# Tuning a nanobody against a DUF1491 protein

The starting design was a 113-residue nanobody directed at a DUF1491 domain-containing protein from Alphaproteobacteria.

Target sequence: MLHELKTEIWVGALIARAQIAGASAYVVKKGDLDVGSVIVKTASLNCPAELLVPSRNMSGDVIFVRFEPNQRLDGSVERSREFAIDQYIQKRIAQDRDLWVVEIEDKHGRNFLIEPVE

Starting nanobody: QVQLQESGGGLVQAGGSLRLSCAASGNIFKDYAMGWYRQAPGKEREFVAAIDVDGRINYADSVKGRFTISRDNAKNTVYLQMNSLKPEDTAVYYCASLLGIYWGQGTQVTVSS

Predicted complex (target, then binder):
């Protein structure tokens, strides 16, 4: 059902859920209205930055997975993680003009996705 | 390739107004959220205002009610209307796409008391 929506509509629903809950949500980069992929960045003062990237489970259903930047043993912190996330986003935008990027700022770090996040 | 060029900075008395413009070259402006940032001497760059592709807006608390961001996609331009200027608004103002993919060169705003 959800993966059958036009991307523009799916993004609009995500943003509406965030806004109703009191979060800020933005389309950082608009992609293809119908079939564009969507990646979702979450960031706030209180929560480490995360990036949620679409994938599929073994049954072929759409899920989201957390992007894991290169791990560093020297005490990498939120700033280093967010920088790596932003660099990955920049690469994805350069590679895929159809890509959507949504940023959500929520004090509790919620992403408001209804698809499973693994 | 996108290039951003700011204009409209200058010297103004406290309480005055300025309008900054940021013109983008290239055809992809309409697909990016745009923002204004500023940097005062000896300080870190700070967020001022942002406007997304659908016109959703956010402001820093320090400028809310005094500054207005807008965009004109037909002209590939984003604007910052600055009213009720204060000496603490003195800074170099930068236009950027969100996430810092593209940055302008900056325009100086100086507010004298």
């Amino acid at each position: 059902m959800l993966h059958e929506l036009k991307t523009e509509i799916w993004v609009g629903a995500l943003i509406a859920r965030a806004q109703i809950a009191g979060a800020s949500a933005y389309v950082v980069k608009k992609g293809d209205l119908d079939v564009g992929s969507v990646i979702v960045k979450t960031a706030s003062l209180n929560c480490p930055a995360e990036l949620l990237v679409p994938s599929r489970n073994m049954s072929g259903d759409v899920i989201f997975v957390r992007f894991e930047p290169n791990q560093r043993l020297d005490g990498s912190v939120e700033r280093s993680r967010e920088f790596a996330i932003d660099q990955y986003i920049q690469k994805r935008i350069a590679q895929d003009r159809d890509l959507w990027v949504v940023e959500i700022e929520d004090k509790h770090g919620r992403n408001f996705l209804i698809e499973p996040v693994e | 390739q996108v290039q951003l060029q700011e204009s409209g900075g200058g010297l103004v008395q406290a309480g005055g107004s300025l309008r900054l413009s940021c013109a983008a070259s290239g055809n992809i402006f309409k697909d990016y959220a745009m923002g204004w940032y500023r940097q005062a001497p000896g300080k870190e760059r700070e967020f001022v205002a942002a406007i997304d592709v659908d016109g959703r807006i956010n402001y820093a608390d320090s400028v809310k009610g005094r500054f207005t961001i807008s965009r004109d996609n037909a002209k590939n331009t984003v604007y910052l209307q600055m009213n009720s200027l204060k000496p603490e608004d003195t800074a170099v103002y930068y236009c950027a796409s969100l996430l810092g993919i593209y940055w302008g060169q900056g325009t100086q705003v100086t507010v004298s008391s």

Residues are numbered sequentially along each chain, without an antibody numbering scheme. All structures and effects described here came from computer prediction, and none was measured in an experiment.

The nanobody sat along the target strand running from Tyr26 to Lys29. In CDR1, Asp31 and Ala33 made backbone hydrogen bonds with target Lys30 and Val28, while Tyr32 lay against Lys29 and Ile93. In CDR2, Asp52, Val53 and Asn58 engaged the same strand, and Arg56 reached target Ile15. From CDR3, Leu99 and Ile101 met the helix carrying Gln90 and Ile93.

Each step was built on and compared with the reference, the best design up to that point.

## Step 1: Val53Trp, Arg56Tyr and Asn58Trp

These CDR2 substitutions brought a large predicted loss, and the starting design remained the reference. The original side chains had touched target Val27, Lys30, Ile15 and Tyr26, but the variant could not be placed reliably. The aromatic rings may have been too bulky, although their separate effects are unknown.

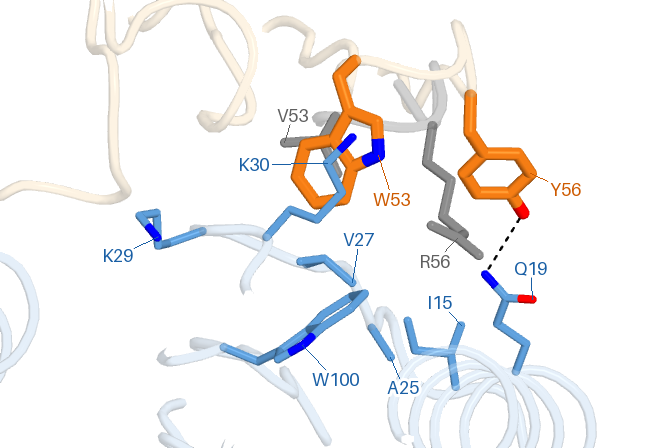
Val53Trp and Arg56Tyr near target Ile15, Val27 and Lys30, with old side chains gray, new ones orange and target residues blue. The close-ups each come from a single predicted structure, whose polar contacts are dashed; a bond that most other predictions lack is treated as absent in the text.

## Step 2: Asn58Arg

Asn58Arg was expected to enhance affinity greatly, and the variant became the reference. Asparagine had hydrogen-bonded to target Tyr26 and rested against it. Arginine gave up that bond, kept the packing and formed a salt bridge with target Glu105. Its length and positive charge probably suited a site where an aromatic ring lay beside acidic residues.

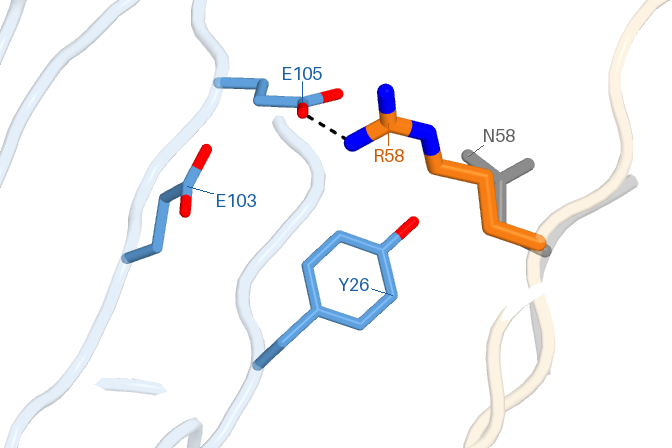
Asn58Arg with target Tyr26, Glu103 and Glu105.

## Step 3: Asp31Ser, Arg56Glu and Ile57Ser

Predicted binding was sharply reduced, so the trio was dropped. In the reference, Asp31 lay against target Lys29 and Lys30, Arg56 rested on Ile15, and Ile57 grazed Tyr26. The variant had no dependable binding position, leaving it unclear whether the altered charges or the smaller side chains mattered more.

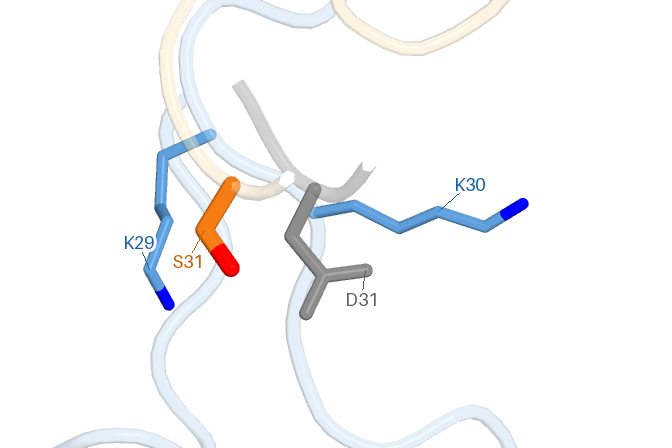
Asp31Ser with target Lys29 and Lys30.

## Step 4: Tyr32Val, Asp52Met and Leu99Tyr

Changing all three CDRs gave a large predicted loss, and the reference stood. Tyr32 had covered target Lys29 and Ile93, and Asp52 had hydrogen-bonded to the Val27 backbone, which methionine's side chain is poorly equipped to do. Leu99 had nestled against target Val28, Asp86 and Ile89. No convincing complex emerged to show which change was responsible.

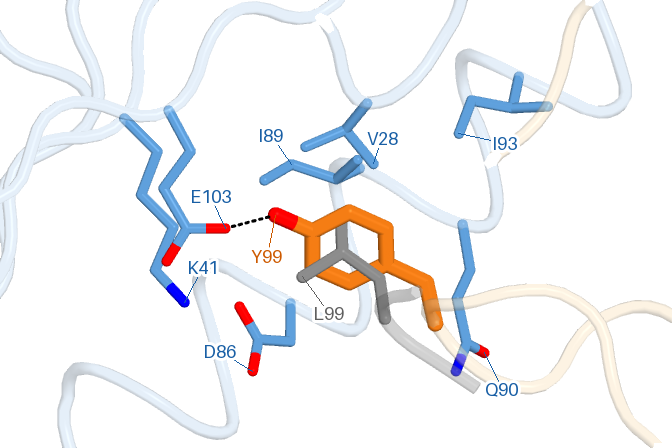
Leu99Tyr among target Val28, Asp86, Ile89, Gln90 and Ile93.

## Step 5: Ile57Met

With Ile57Met, predicted binding was essentially unchanged, and isoleucine was kept. Both side chains only brushed target Tyr26, suggesting that this CDR2 position contributed little directly. Neighbouring Arg58 gained a salt bridge to target Glu103, without evident benefit.

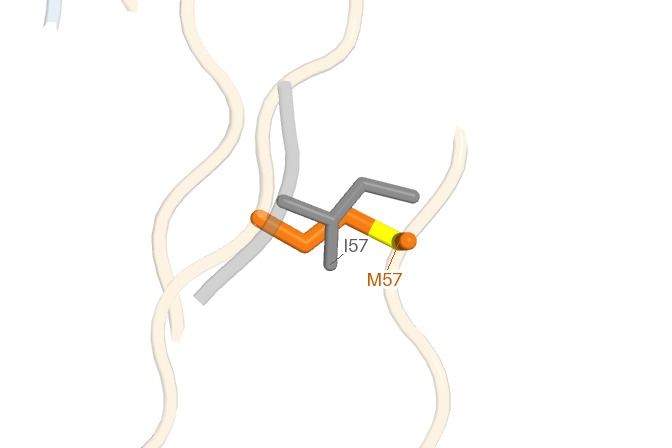
Ile57Met, with no target residue close enough to be drawn.

## Step 6: Asp31Gly, Ala33Asp and Arg58Ser

This set was expected to reduce affinity severely and was discarded. Its placement on the target was uncertain, so any explanation rests on the old contacts. It removed the acid beside target Lys29 and Lys30, put a charge where Ala33 had met hydrophobic Val28, and took away the Glu105 salt bridge. Any of these could have contributed.

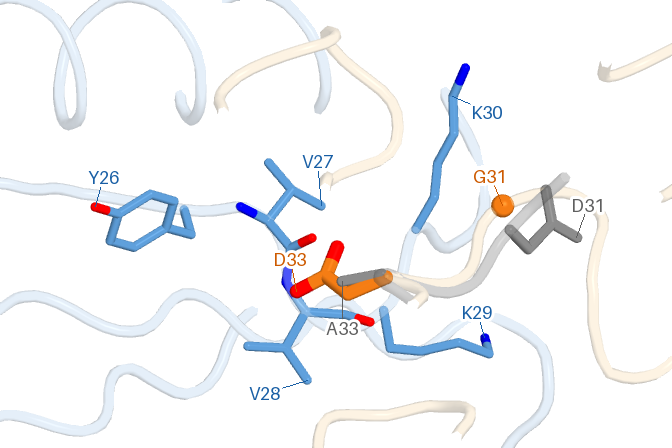
Asp31Gly and Ala33Asp laid onto the reference pose, near target Val28, Lys29 and Lys30.

## Step 7: Tyr32Asp

Tyr32Asp alone produced a large predicted loss, so tyrosine stayed. The CDR1 ring had packed against target Lys29 and Ile93, whereas the variant found no reliable position. A short carboxylate probably could not replace that broad surface, even with a lysine nearby.

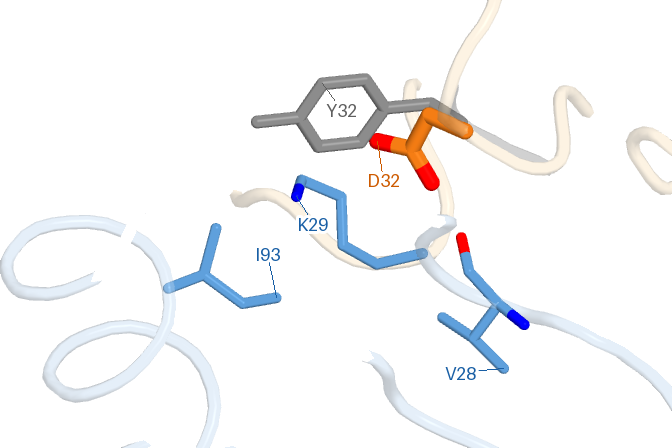
Tyr32Asp laid onto the reference pose, with target Val28, Lys29 and Ile93.

## Step 8: Tyr32Glu, Val53Trp and Leu99His

Together these left predicted binding greatly reduced, and none was retained. The original residues had contacted the target strand and the adjoining helix; the new arrangement could not be established. Losing the Tyr32 ring may have been enough, as in step 7, but the other substitutions could also have mattered.

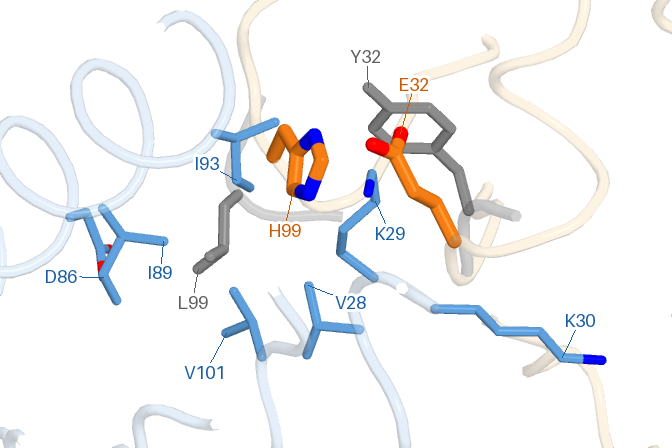
Leu99His and Tyr32Glu laid onto the reference pose, near target Val28, Lys29, Ile89 and Ile93.

## Step 9: Leu99Thr

Leu99Thr gave a predicted gain and joined Asn58Arg in the reference. Threonine lost leucine's contacts with target Val28, Asp86 and Ile89, kept the hydrogen bond from its backbone to Gln90, and settled against Ile93. Arg58 also gained packing on target Glu105. The smaller CDR3 residue may have let the nanobody seat more comfortably.

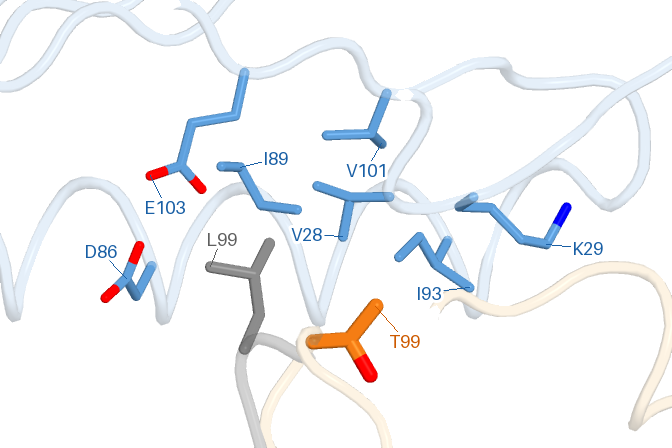
Leu99Thr with target Val28, Asp86, Ile89 and Ile93.

## Step 10: Val53Ile

Val53Ile was expected to reduce affinity, and the reference kept valine. Both residues packed against target Val27 and Lys30, so the extra carbon reached no new partner. Neighbouring Asp52 lost its contact with target Tyr26, though that alone does not establish the cause.

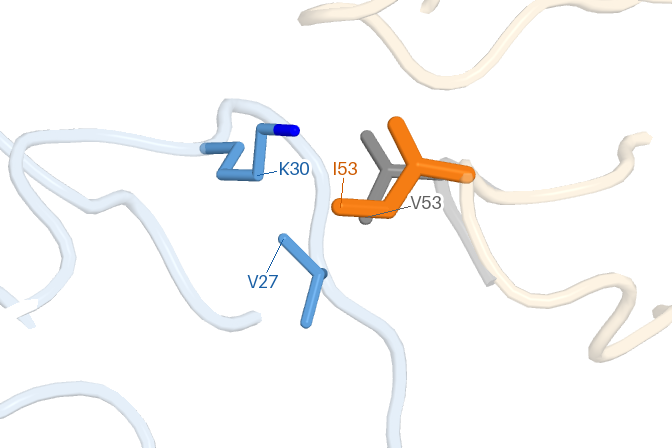
Val53Ile with target Val27 and Lys30.

## Step 11: Asp31Ser

On its own, Asp31Ser caused a large predicted loss and was set aside. Serine preserved the backbone hydrogen bond with target Lys30 but leaned on Lys29 instead of Lys30. Binder Val53 also lost its hold on target Val27 and Lys30. Aspartate's negative charge may have helped position the loops beside these lysines.

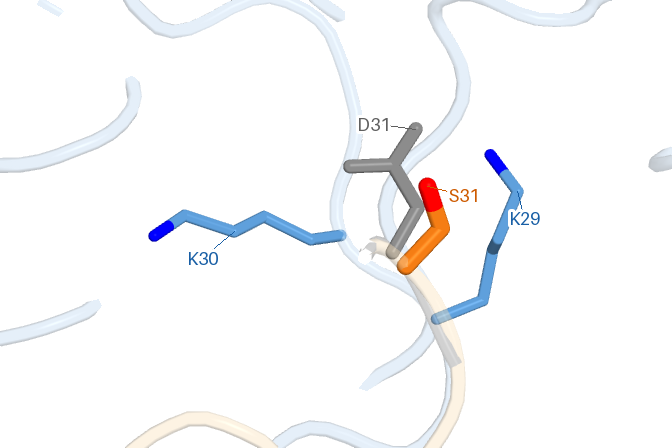
Asp31Ser beside target Lys29 and Lys30.

## Step 12: Arg58Asn

Predicted binding was strongly reduced by restoring asparagine, so Arg58 remained. Arginine had packed against target Tyr26 and Glu105 and paired with the latter's charge, while the shorter, neutral residue scarcely reached Glu105. This mirrored step 2 and supported the value of a long, basic side chain here.

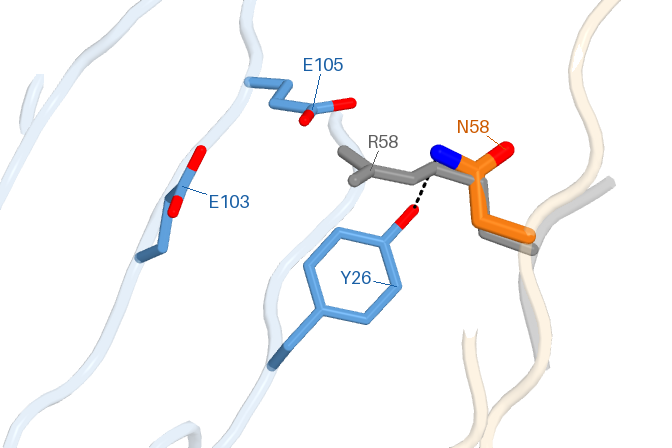
Arg58Asn with target Tyr26, Glu103 and Glu105.

## Step 13: Lys30Ser, Val53Ile and Ile57Thr

A large predicted loss followed these binder substitutions, and the reference was retained. Binder Lys30 had made no stable contact, and its serine replacement only skimmed the target's own Lys30. Ile53 kept valine's partners, Thr57 lost the faint touch on target Tyr26, and Asp31 gained a salt bridge to target Lys30. These contacts did not explain so large a decline.

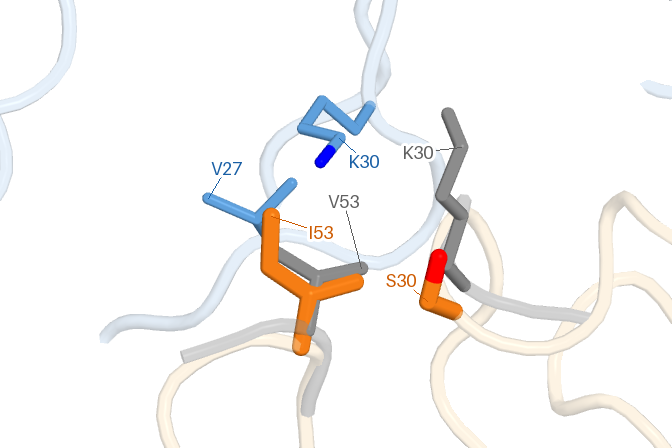
Val53Ile and binder Lys30Ser with target Val27 and Lys30.

## Step 14: Asp31Arg, Asp52Gln and Asp54Tyr

Replacing these aspartates was expected to reduce affinity substantially, and the variant was not kept. Asp31 had contacted target Lys30, Asp54 had grazed it, and Asp52 had bonded to the Val27 backbone. No trustworthy complex was obtained. Removing acids and adding arginine near target lysines may have introduced repulsion, but the effects were not separated.

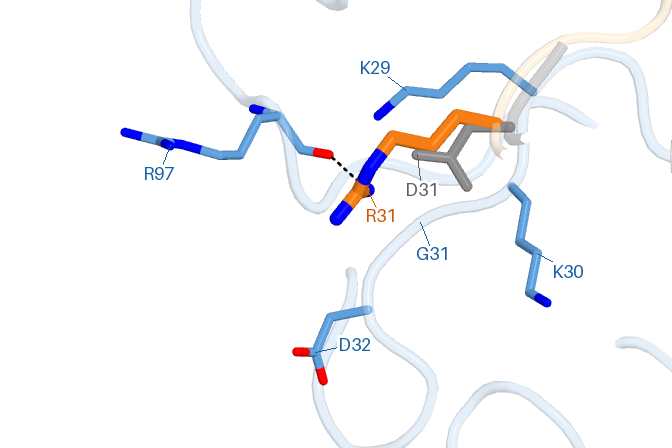
Asp31Arg near target Lys29, Lys30, Asp32 and Arg97.

## Step 15: Asp31Ala

Asp31Ala gave a predicted loss, milder than serine's, and aspartate stayed. Alanine likewise kept the backbone bond to target Lys30 while shifting its packing to Lys29. Both neutral replacements therefore suggested that the acidic side chain mattered in addition to the backbone pairing.

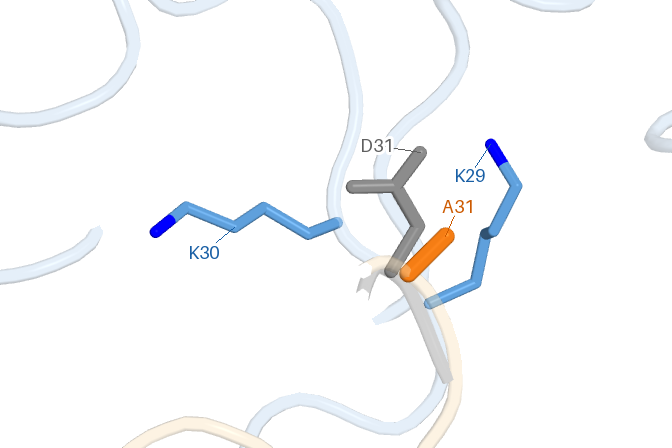
Asp31Ala with target Lys29 and Lys30.

## Step 16: Lys30Ser, Met34Leu and Val53Ile

Predicted binding was improved, and all three binder substitutions entered the reference. Unlike the lysine it replaced, Ser30 hydrogen-bonded through its backbone to target Lys30. Ile53 still packed on target Val27 and Lys30, and Asp52 again lost its Tyr26 contact. Neither methionine nor leucine at CDR1 position 34 touched the target steadily, so any effect there was probably indirect.

Lys30Ser and Val53Ile had also appeared in step 13, with Ile57Thr instead of Met34Leu and the opposite outcome. The gain therefore belonged to the combination.

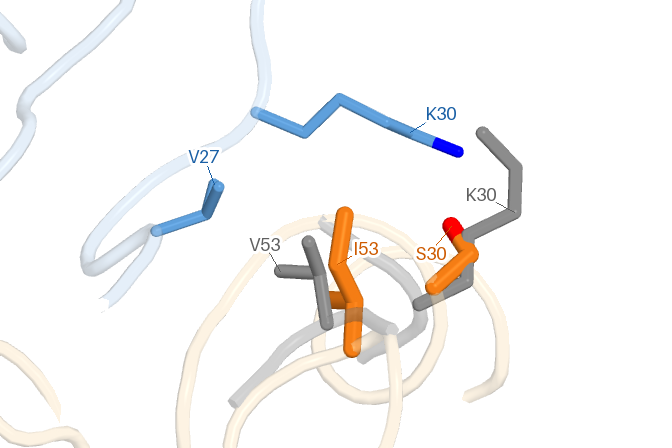
Val53Ile and binder Lys30Ser beside target Val27 and Lys30.

## The resulting design

The best design overall carried Lys30Ser, Met34Leu, Val53Ile, Asn58Arg and Leu99Thr. Its interface was modelled with confidence, and it showed a large predicted gain over the start.

Final nanobody: QVQLQESGGGLVQAGGSLRLSCAASGNIFSDYALGWYRQAPGKEREFVAAIDIDGRIRYADSVKGRFTISRDNAKNTVYLQMNSLKPEDTAVYYCASLTGIYWGQGTQVTVSS

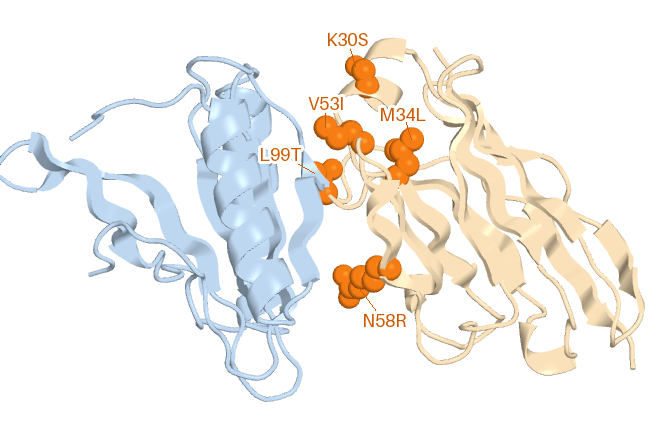
The whole final complex, with the target pale blue, the binder pale orange and side chains that differ from the start as orange spheres.

## What this target wants from a binder

The predictions favored pairing with the target's backbone at Val27, Val28 and Lys30, through binder Asp52, Ala33 and Asp31. Around that core, they favored an acid at position 31 near the target lysines and a tyrosine ring at 32 against Lys29. The clearest gain came from arginine at 58, which in the final model lay on target Tyr26 and bridged to Glu103 and Glu105.

Against the helix bearing Gln90 and Ile93, compact Thr99 was preferred to leucine, with Ile101 supplying hydrophobic packing. Position 53 accommodated a branched aliphatic residue, though isoleucine was favored only in combination with Ser30 and Leu34.

The predictions argued against neutralizing Asp31, exchanging Tyr32 for an acid or returning Arg58 to asparagine. Bulky aromatics in CDR2 or at position 99 also fared poorly, but were tried only alongside other substitutions, so that warning is less certain.